A tryptophan projecting from a helix was the most distinctive residue of the site on the *Vandammella animalimorsus* toxin, where it lay among aliphatic and acidic side chains near an N-terminal strand. A 126-residue nanobody against this surface was varied in rounds, each compared with the best design so far, the parent sequence. All structures and outcomes were computed predictions, and none was measured.

Target sequence: MPVNYQLTNQAVADLASIWEYSANQWGIAQAERYVRLIDQACQALGAGRLQGQSAEAIRSGYHKYVIGQHLLFYRHQGSNPLLIVRILHQRMDAARHLE

Starting nanobody: QVQLVESGGGLVQAGGSLRLSCAVSGRSFVLIPMGWFRQAPGKEREFVAGISWNKGKTYVADSAKGRFTISRDNAKNSVYLQMDSLKPEDTALYYCAARLVERLSSGTYRLGPGYWGQGTQVTVSS

In silico complex, binder last:
């Protein structure tokens, strides 16, 4: 099955931290539901069913999309699937963490 | 085919110890996050302990703090739960869980499915 998106190493680490925090704070069911919500949003962005806003002011070529308490930062890769670069909490300073 | 295989469960007296193992069988890959969960009869499955993928930070549920220790061995693709000072209340079916992440030739990653083991029974008698 074609995959609509890919992740950077940093985005994988971000997702793992989100799952661990959610599982510890609210339990397994909540953590799994939240990770599924993020995955579904990433798939929809990659398939063109959702579109984020420009994050050009933070990094050239970047886009952002709000999901739950987080922002998905992503960019296009020509003919390759959409690349999720970071998954950052909404209260974080994105400019400091996109490098 | 990927499988998570738990082992190390059994019958033990209160105050005793057990060491649970969760090994990934199948192809080599990156795993995020591996953790232990348990379910007693008639209760919902609950989090016991977890270990972070990138820094090895551990999380232990309040009910198990000071008694259980989680660790991992990346060379063996395994996660361990050392259970000390066991109580009858720890009696449950213990599951490990992980989500696979496939590394692509481009150096990016593809999120894989989540996996649960079949569970290993821990029974603590008084």
């Amino acid at each position: 099955m074609p995959v609509n998106y890919q992740l950077t190493n940093q985005a994988v680490a971000d997702l793992a931290s989100i799952w661990e925090y959610s599982a510890n704070q609210w339990g397994i069911a909540q953590a799994e539901r939240y990770v599924r919500l993020i995955d579904q949003a990433c798939q929809a962005l990659g398939a063109g069913r959702l579109q984020g806003q420009s994050a050009e002011a933070i990094r050239s070529g970047y886009h952002k999309y709000v999901i739950g308490q987080h922002l998905l930062f992503y960019r296009h890769q020509g003919s390759n699937p959409l690349l999720i670069v970071r998954i950052l909490h909404q209260r974080m300073d994105a400019a400091r963490h996109l490098e | 085919q990927v499988q998570l295989v738990e082992s190390g469960g059994g019958l033990v007296q209160a105050g005793g110890s057990l060491r649970l193992s969760c090994a990934v069988s199948g192809r080599s890959f990156v795993l995020i996050p591996m953790g232990w969960f348990r379910q007693a009869p008639g209760k919902e499955r609950e989090f016991v302990a977890g270990i972070s993928w990138n820094k090895g930070k551990t999380y232990v549920a309040d009910s198990a703090k000071g008694r259980f220790t989680i660790s991992r061995d990346n060379a063996k693709n395994s996660v361990y739960l050392q259970m000390d000072s066991l109580k009858p209340e720890d009696t449950a079916l213990y599951y490990c869980a992980a989500r696979l992440v496939e590394r692509l030739s481009s150096g990016t990653y593809r999120l894989g499915p989540g996996y649960w083991g079949q569970g290993t029974q821990v029974t603590v008698s008084s």

Numbering ran sequentially along each chain, without an antibody scheme. In the starting model, the nanobody's CDR1 and framework met target Trp19, and CDR2 lay beside target Glu20. CDR3 reached the target strand, forming a backbone hydrogen bond with its Leu7, while binder Arg99 made a salt bridge with target Glu32.

The first round introduced G114P, and the predicted effect was neutral. The CDR3 glycine had no stable contact with the target, and proline only grazed target Glu32 and Arg36. The loop apparently accepted a more constrained backbone without profiting from it, and the starting sequence was kept.

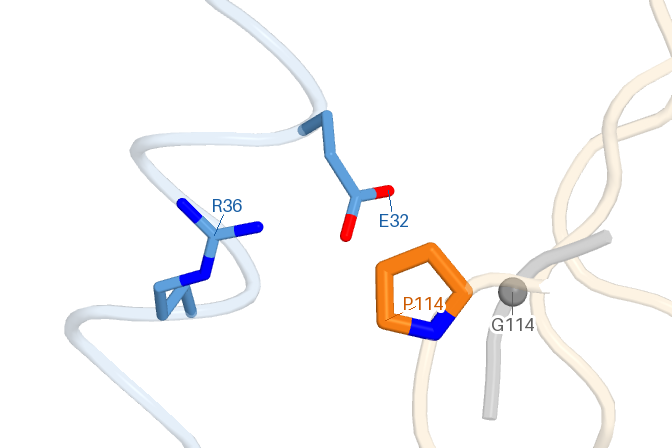
G114P beside target Glu32 and Arg36, with the old side chain in gray, the new one in orange and target residues in blue. In every panel, a dashed line is a polar contact in that particular model; the text goes by what most predictions agree on, which may be fewer bonds.

With P33A in round two, the modelled interaction became much stronger. Alanine, like proline before it, rested against target Trp19 from CDR1, but its surroundings shifted. Binder Ile32 now reached that tryptophan too, and binder Ser52 and Lys55 settled against target Glu20, while binder Phe37 and Thr108 lost touch with target Ile28 and Leu83, respectively. Removing the proline ring probably let CDR1 and CDR2 fit more closely around the helix. This variant became the parent sequence.

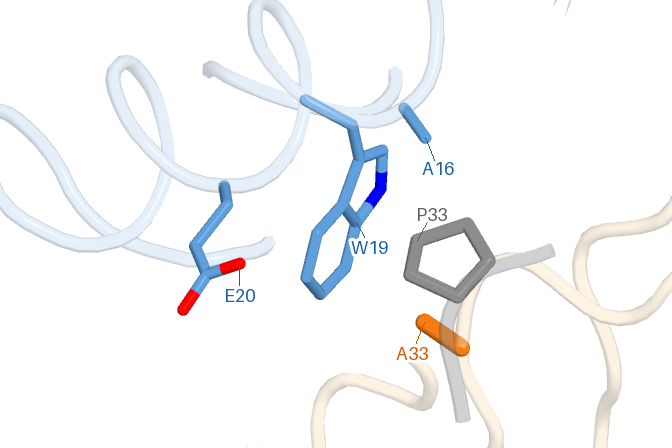
P33A with target Ala16, Trp19 and Glu20.

Round three tested I32V, which weakened the modelled interaction and was discarded. Valine preserved this CDR1 position's contacts with target Ala16 and Trp19, and binder Tyr109 even gained a hydrogen bond to target Asn9. The contacts therefore did not explain the loss, although a side chain one carbon smaller may have filled the hydrophobic space less completely.

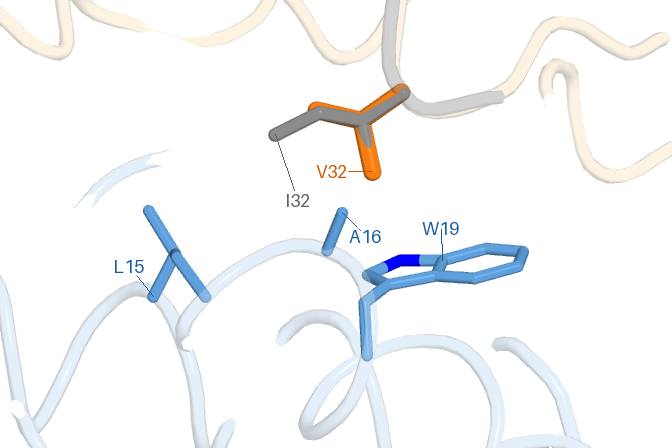
I32V with target Leu15, Ala16 and Trp19.

In round four, Y59Q/R110W had a negative predicted effect. Tyr59 in CDR2 had spanned target Trp19, Ala23, Asn24 and Ile28, with a hydrogen bond to the asparagine. Glutamine bonded to the backbone of target Ala23 and Ile28 but retained packing only with the latter. In CDR3, Trp110 leaned on target Val3, which arginine had merely brushed, and binder Arg99 shifted its packing from target Val35 to Glu32. Losing the broad aromatic face at position 59 was a plausible cause, but neither change was tested alone.

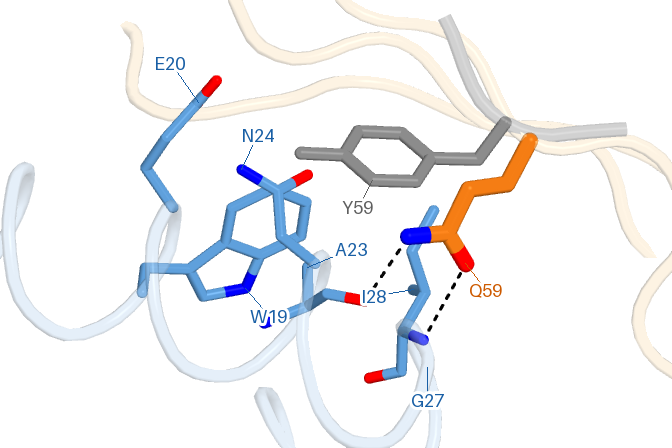
Y59Q among target Trp19, Ala23, Asn24 and Ile28.

L111H, in round five, left the modelled interaction about as strong as before. The CDR3 leucine had lain against target Leu15, Val35 and Asp39. Histidine gave up the valine but added packing and a hydrogen bond with target Tyr5, and gains elsewhere included a hydrogen bond from binder Lys57 to target Asn24. New polar contacts may have offset a poorer hydrophobic fit, and leucine stayed.

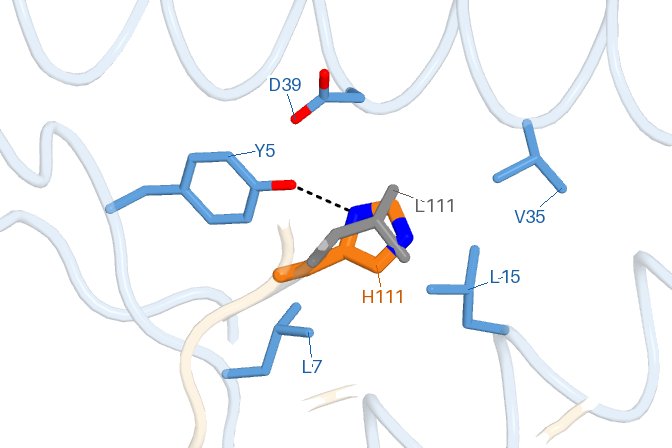
L111H with target Tyr5, Leu15, Val35 and Asp39.

Round six brought S106Y, with no appreciable predicted effect. Serine at this CDR3 position had only skimmed target Gln6, and tyrosine found no lasting partner, suggesting that its ring faced solvent. Hydrogen bonds appeared from binder Tyr109 to target Asn9 and from the backbone of binder Leu111 to target Tyr5, without evident benefit.

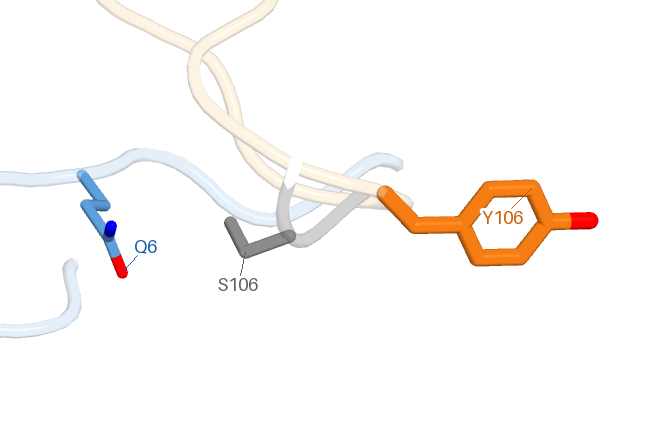
S106Y near target Gln6.

Under L111W in round seven, the modelled interaction became much weaker. Tryptophan touched the same target residues as leucine, namely Leu15, Val35 and Asp39, while binder Arg99 lost its contact with that valine. Since histidine had been tolerated, size was a likelier problem than aromaticity: the fused rings may have crowded the space between CDR3 and the target helices.

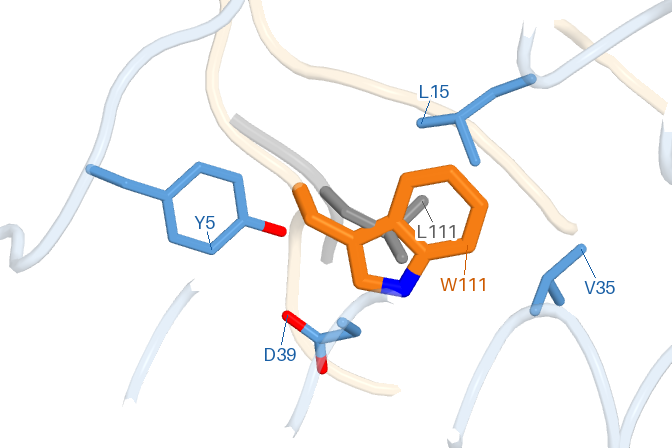
L111W with target Tyr5, Leu15, Val35 and Asp39.

The change in round eight, L104I, was neutral in the prediction. Both isomers lay against target Gln6 from CDR3. Binder Thr108 lost its hydrogen bond to that glutamine as binder Tyr109 gained one to target Asn9, so moving the side chain's branch point seemed only to redistribute contacts.

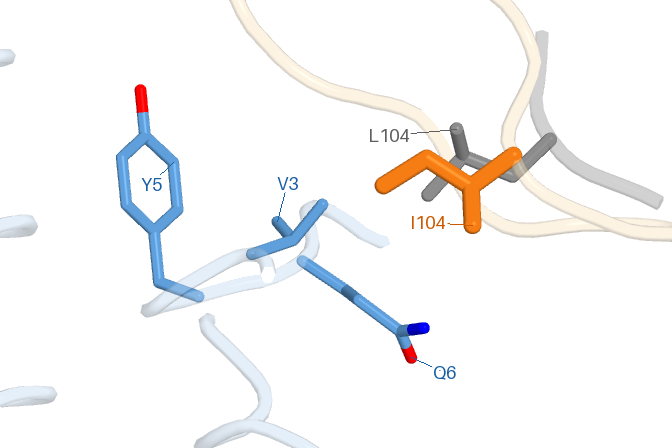
L104I beside target Val3, Tyr5 and Gln6.

Round nine combined T108L/G112A, and the predicted effect was positive. Leu108 in CDR3 stayed against target Gln6 but could not supply threonine's hydrogen bond, a role taken up by binder Ser106. Binder Leu104 and Arg110 gained contact with target Val3 and Tyr5, respectively, while binder Tyr109 left target Asn9. Position 112 had no persistent target contact as either glycine or alanine. Leucine may have seated the loop better along the strand, or alanine may have stiffened it; their contributions could not be separated. Both entered the parent sequence.

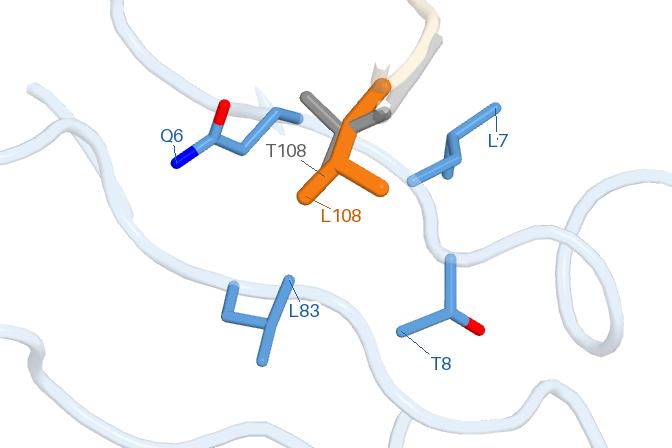
T108L with target Gln6, Leu7, Thr8 and Leu83.

Y59F/S106H followed in round ten and made little difference to the modelled interaction. Binder Phe59 covered target Trp19, Ala23, Asn24 and Ile28 as tyrosine had, without the hydrogen bond to the asparagine. Binder His106 lost serine's bond to target Gln6, while binder Tyr109 gained one to target Asn9. Neither lost bond seemed essential, which suggested that the ring mattered more than the hydroxyl at position 59.

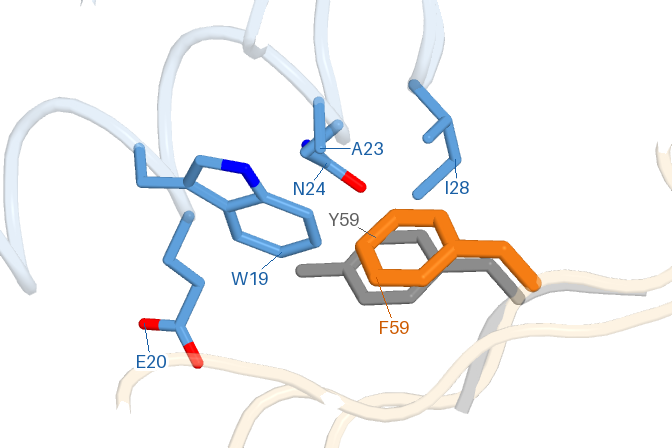
Y59F among target Trp19, Ala23, Asn24 and Ile28.

In round eleven, V101L/R110V left the predicted strength essentially unchanged. Within CDR3, Leu101 maintained the contact with target Val12, and Val110 that with target Tyr5, although binder Ile32 slipped away from target Leu15. Arginine's charge appeared dispensable in this pairing, perhaps because a short hydrocarbon surface sufficed against the tyrosine.

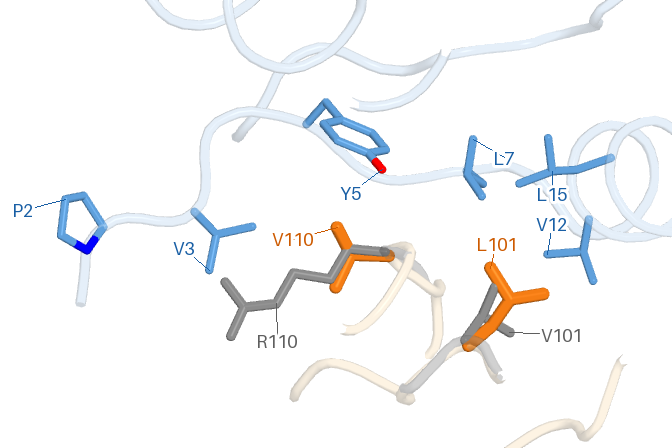
V101L/R110V with target Val3, Tyr5, Leu7, Val12 and Leu15.

The predicted effect of V101T in round twelve was also neutral. Threonine resembles valine in shape but is more polar, and it exchanged packing against target Val12 for glancing contacts with target Leu7, Val12 and Leu15. Binder Val30 moved onto target Val12, and binder Leu111 replaced Ile32 against target Leu15, so neighbouring side chains may have compensated.

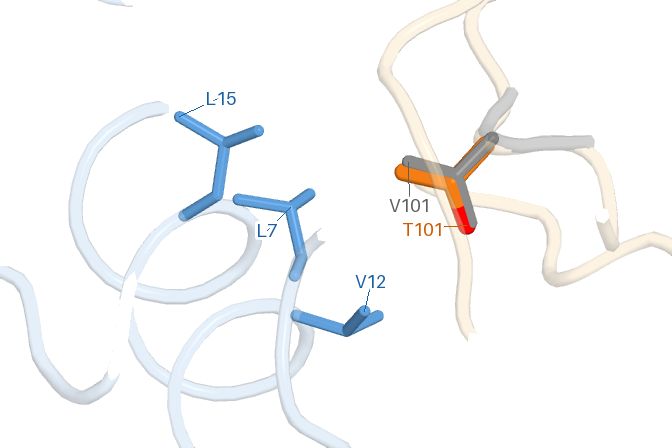
V101T with target Leu7, Val12 and Leu15.

Round thirteen introduced Y109I, and the modelled interaction weakened. The backbone hydrogen bond from this CDR3 residue to target Leu7 survived, but its packing against target Val12 did not. Binder Leu104 and Ser106 both disengaged from target Gln6, and binder Ile32 from target Leu15, while binder Leu108 picked up target Val3 and Pro81. The tyrosine ring probably helped position the loop by reaching the helix, which the shorter, branched isoleucine failed to do.

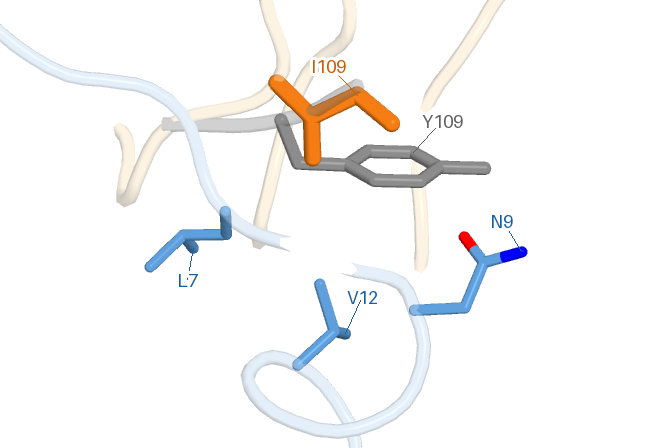
Y109I beside target Leu7, Asn9 and Val12.

For S52R in round fourteen, the predicted effect was negative. The CDR2 serine had simply rested against target Glu20, whereas arginine added a salt bridge to it and reached target Trp19. Binder Lys55 also paired with the glutamate, and binder Leu111 again replaced Ile32 at target Leu15. These richer contacts did not account for the result. The cost of accommodating and desolvating a long, charged side chain may have exceeded the return from the ion pairs.

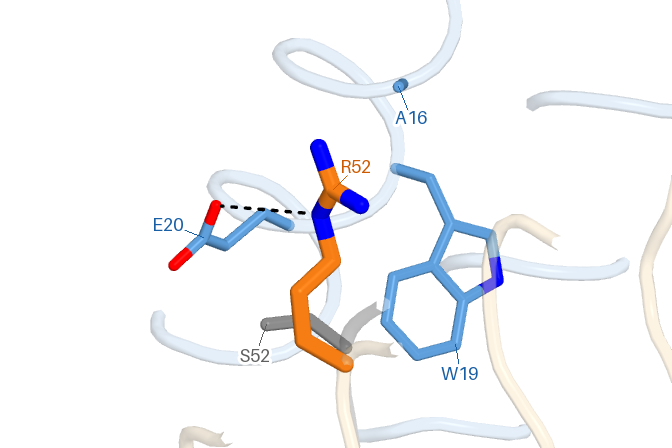
S52R with target Ala16, Trp19 and Glu20.

Round fifteen paired P113D/G114D, and the modelled interaction held roughly level. Neither CDR3 position had engaged the target consistently, and Asp113 still did not. Binder Asp114 formed a salt bridge with target Arg36 but also approached the negative charge of target Glu32, so attraction and repulsion may have cancelled.

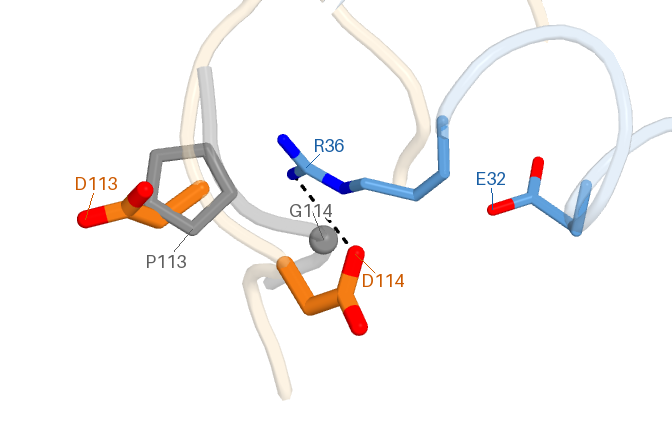
P113D/G114D near target Glu32 and Arg36.

With V101A in round sixteen, the prediction again showed no real difference. Alanine still reached target Val12, joined by binder Val30, while binder Leu108 gained target Leu7 and binder Ile32 lost target Leu15. Taken with the leucine and threonine variants, this suggested that position 101 made few demands on side-chain size.

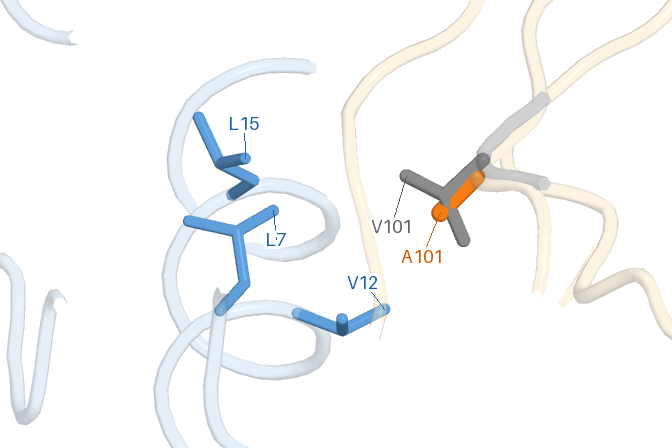
V101A with target Leu7, Val12 and Leu15.

K55R, in round seventeen, had a neutral predicted effect. Lysine in CDR2 had lain against target Glu20, and arginine kept that contact while adding a salt bridge. Competition from water often leaves surface ion pairs with little net value, which may have been the case here.

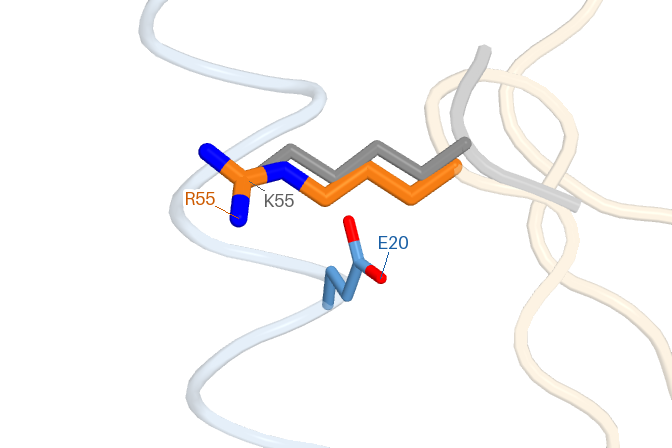
K55R beside target Glu20.

Round eighteen tested A33I, which made the modelled interaction weaker. Isoleucine met target Trp19 as alanine had, and binder Leu108 gained target Leu7, but binder Ile32 lost target Leu15 and binder Ser52 lost target Glu20. Because proline and isoleucine both fared worse than alanine, the simplest inference was that extra bulk here held the neighbouring residues off the helix.

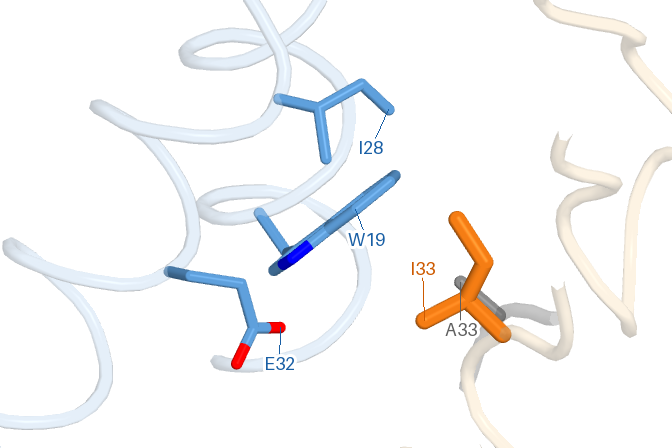
A33I with target Trp19, Ile28 and Glu32.

The best design was thus the parent sequence established in round nine, carrying P33A/T108L/G112A. Its interface was predicted with confidence, and its modelled interaction was much stronger than that of the starting nanobody.

Final sequence: QVQLVESGGGLVQAGGSLRLSCAVSGRSFVLIAMGWFRQAPGKEREFVAGISWNKGKTYVADSAKGRFTISRDNAKNSVYLQMDSLKPEDTALYYCAARLVERLSSGLYRLAPGYWGQGTQVTVSS

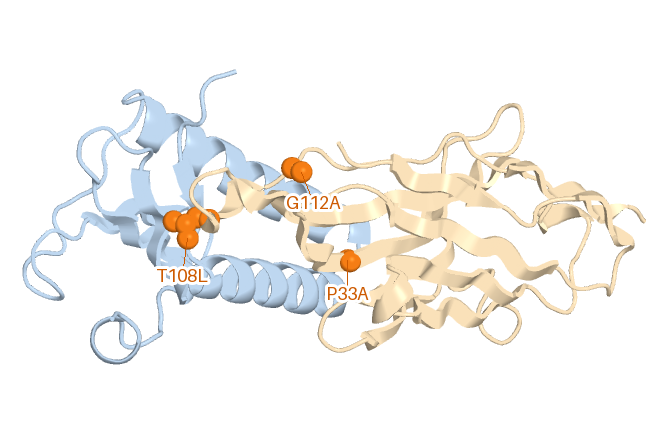
The whole final complex, with the target in pale blue, the binder in pale orange and the side chains that differ from the start as orange spheres.

Overall, the predictions favoured a close fit around target Trp19: a small alanine at binder position 33, isoleucine rather than valine at 32 and, probably, an aromatic ring at 59. Along the target strand, they favoured backbone hydrogen bonds from CDR3, with binder Tyr109 reaching target Val12 and a medium-sized residue such as leucine at 111 facing target Val35 and Asp39. Binder Leu108 and Ala112 were supported as a pair. Binder positions 55, 101, 104, 106, 113 and 114 accepted the substitutions tried without predicted gain, as did 110 with valine.

The models disfavoured proline or isoleucine at binder position 33, arginine at 52, isoleucine at 109, the Y59Q/R110W pair and, strongly, tryptophan at 111. Added salt bridges to target Glu20 or Arg36 brought no predicted advantage, so the calculations favoured side chains sized to the hydrophobic surface over additional charge pairing.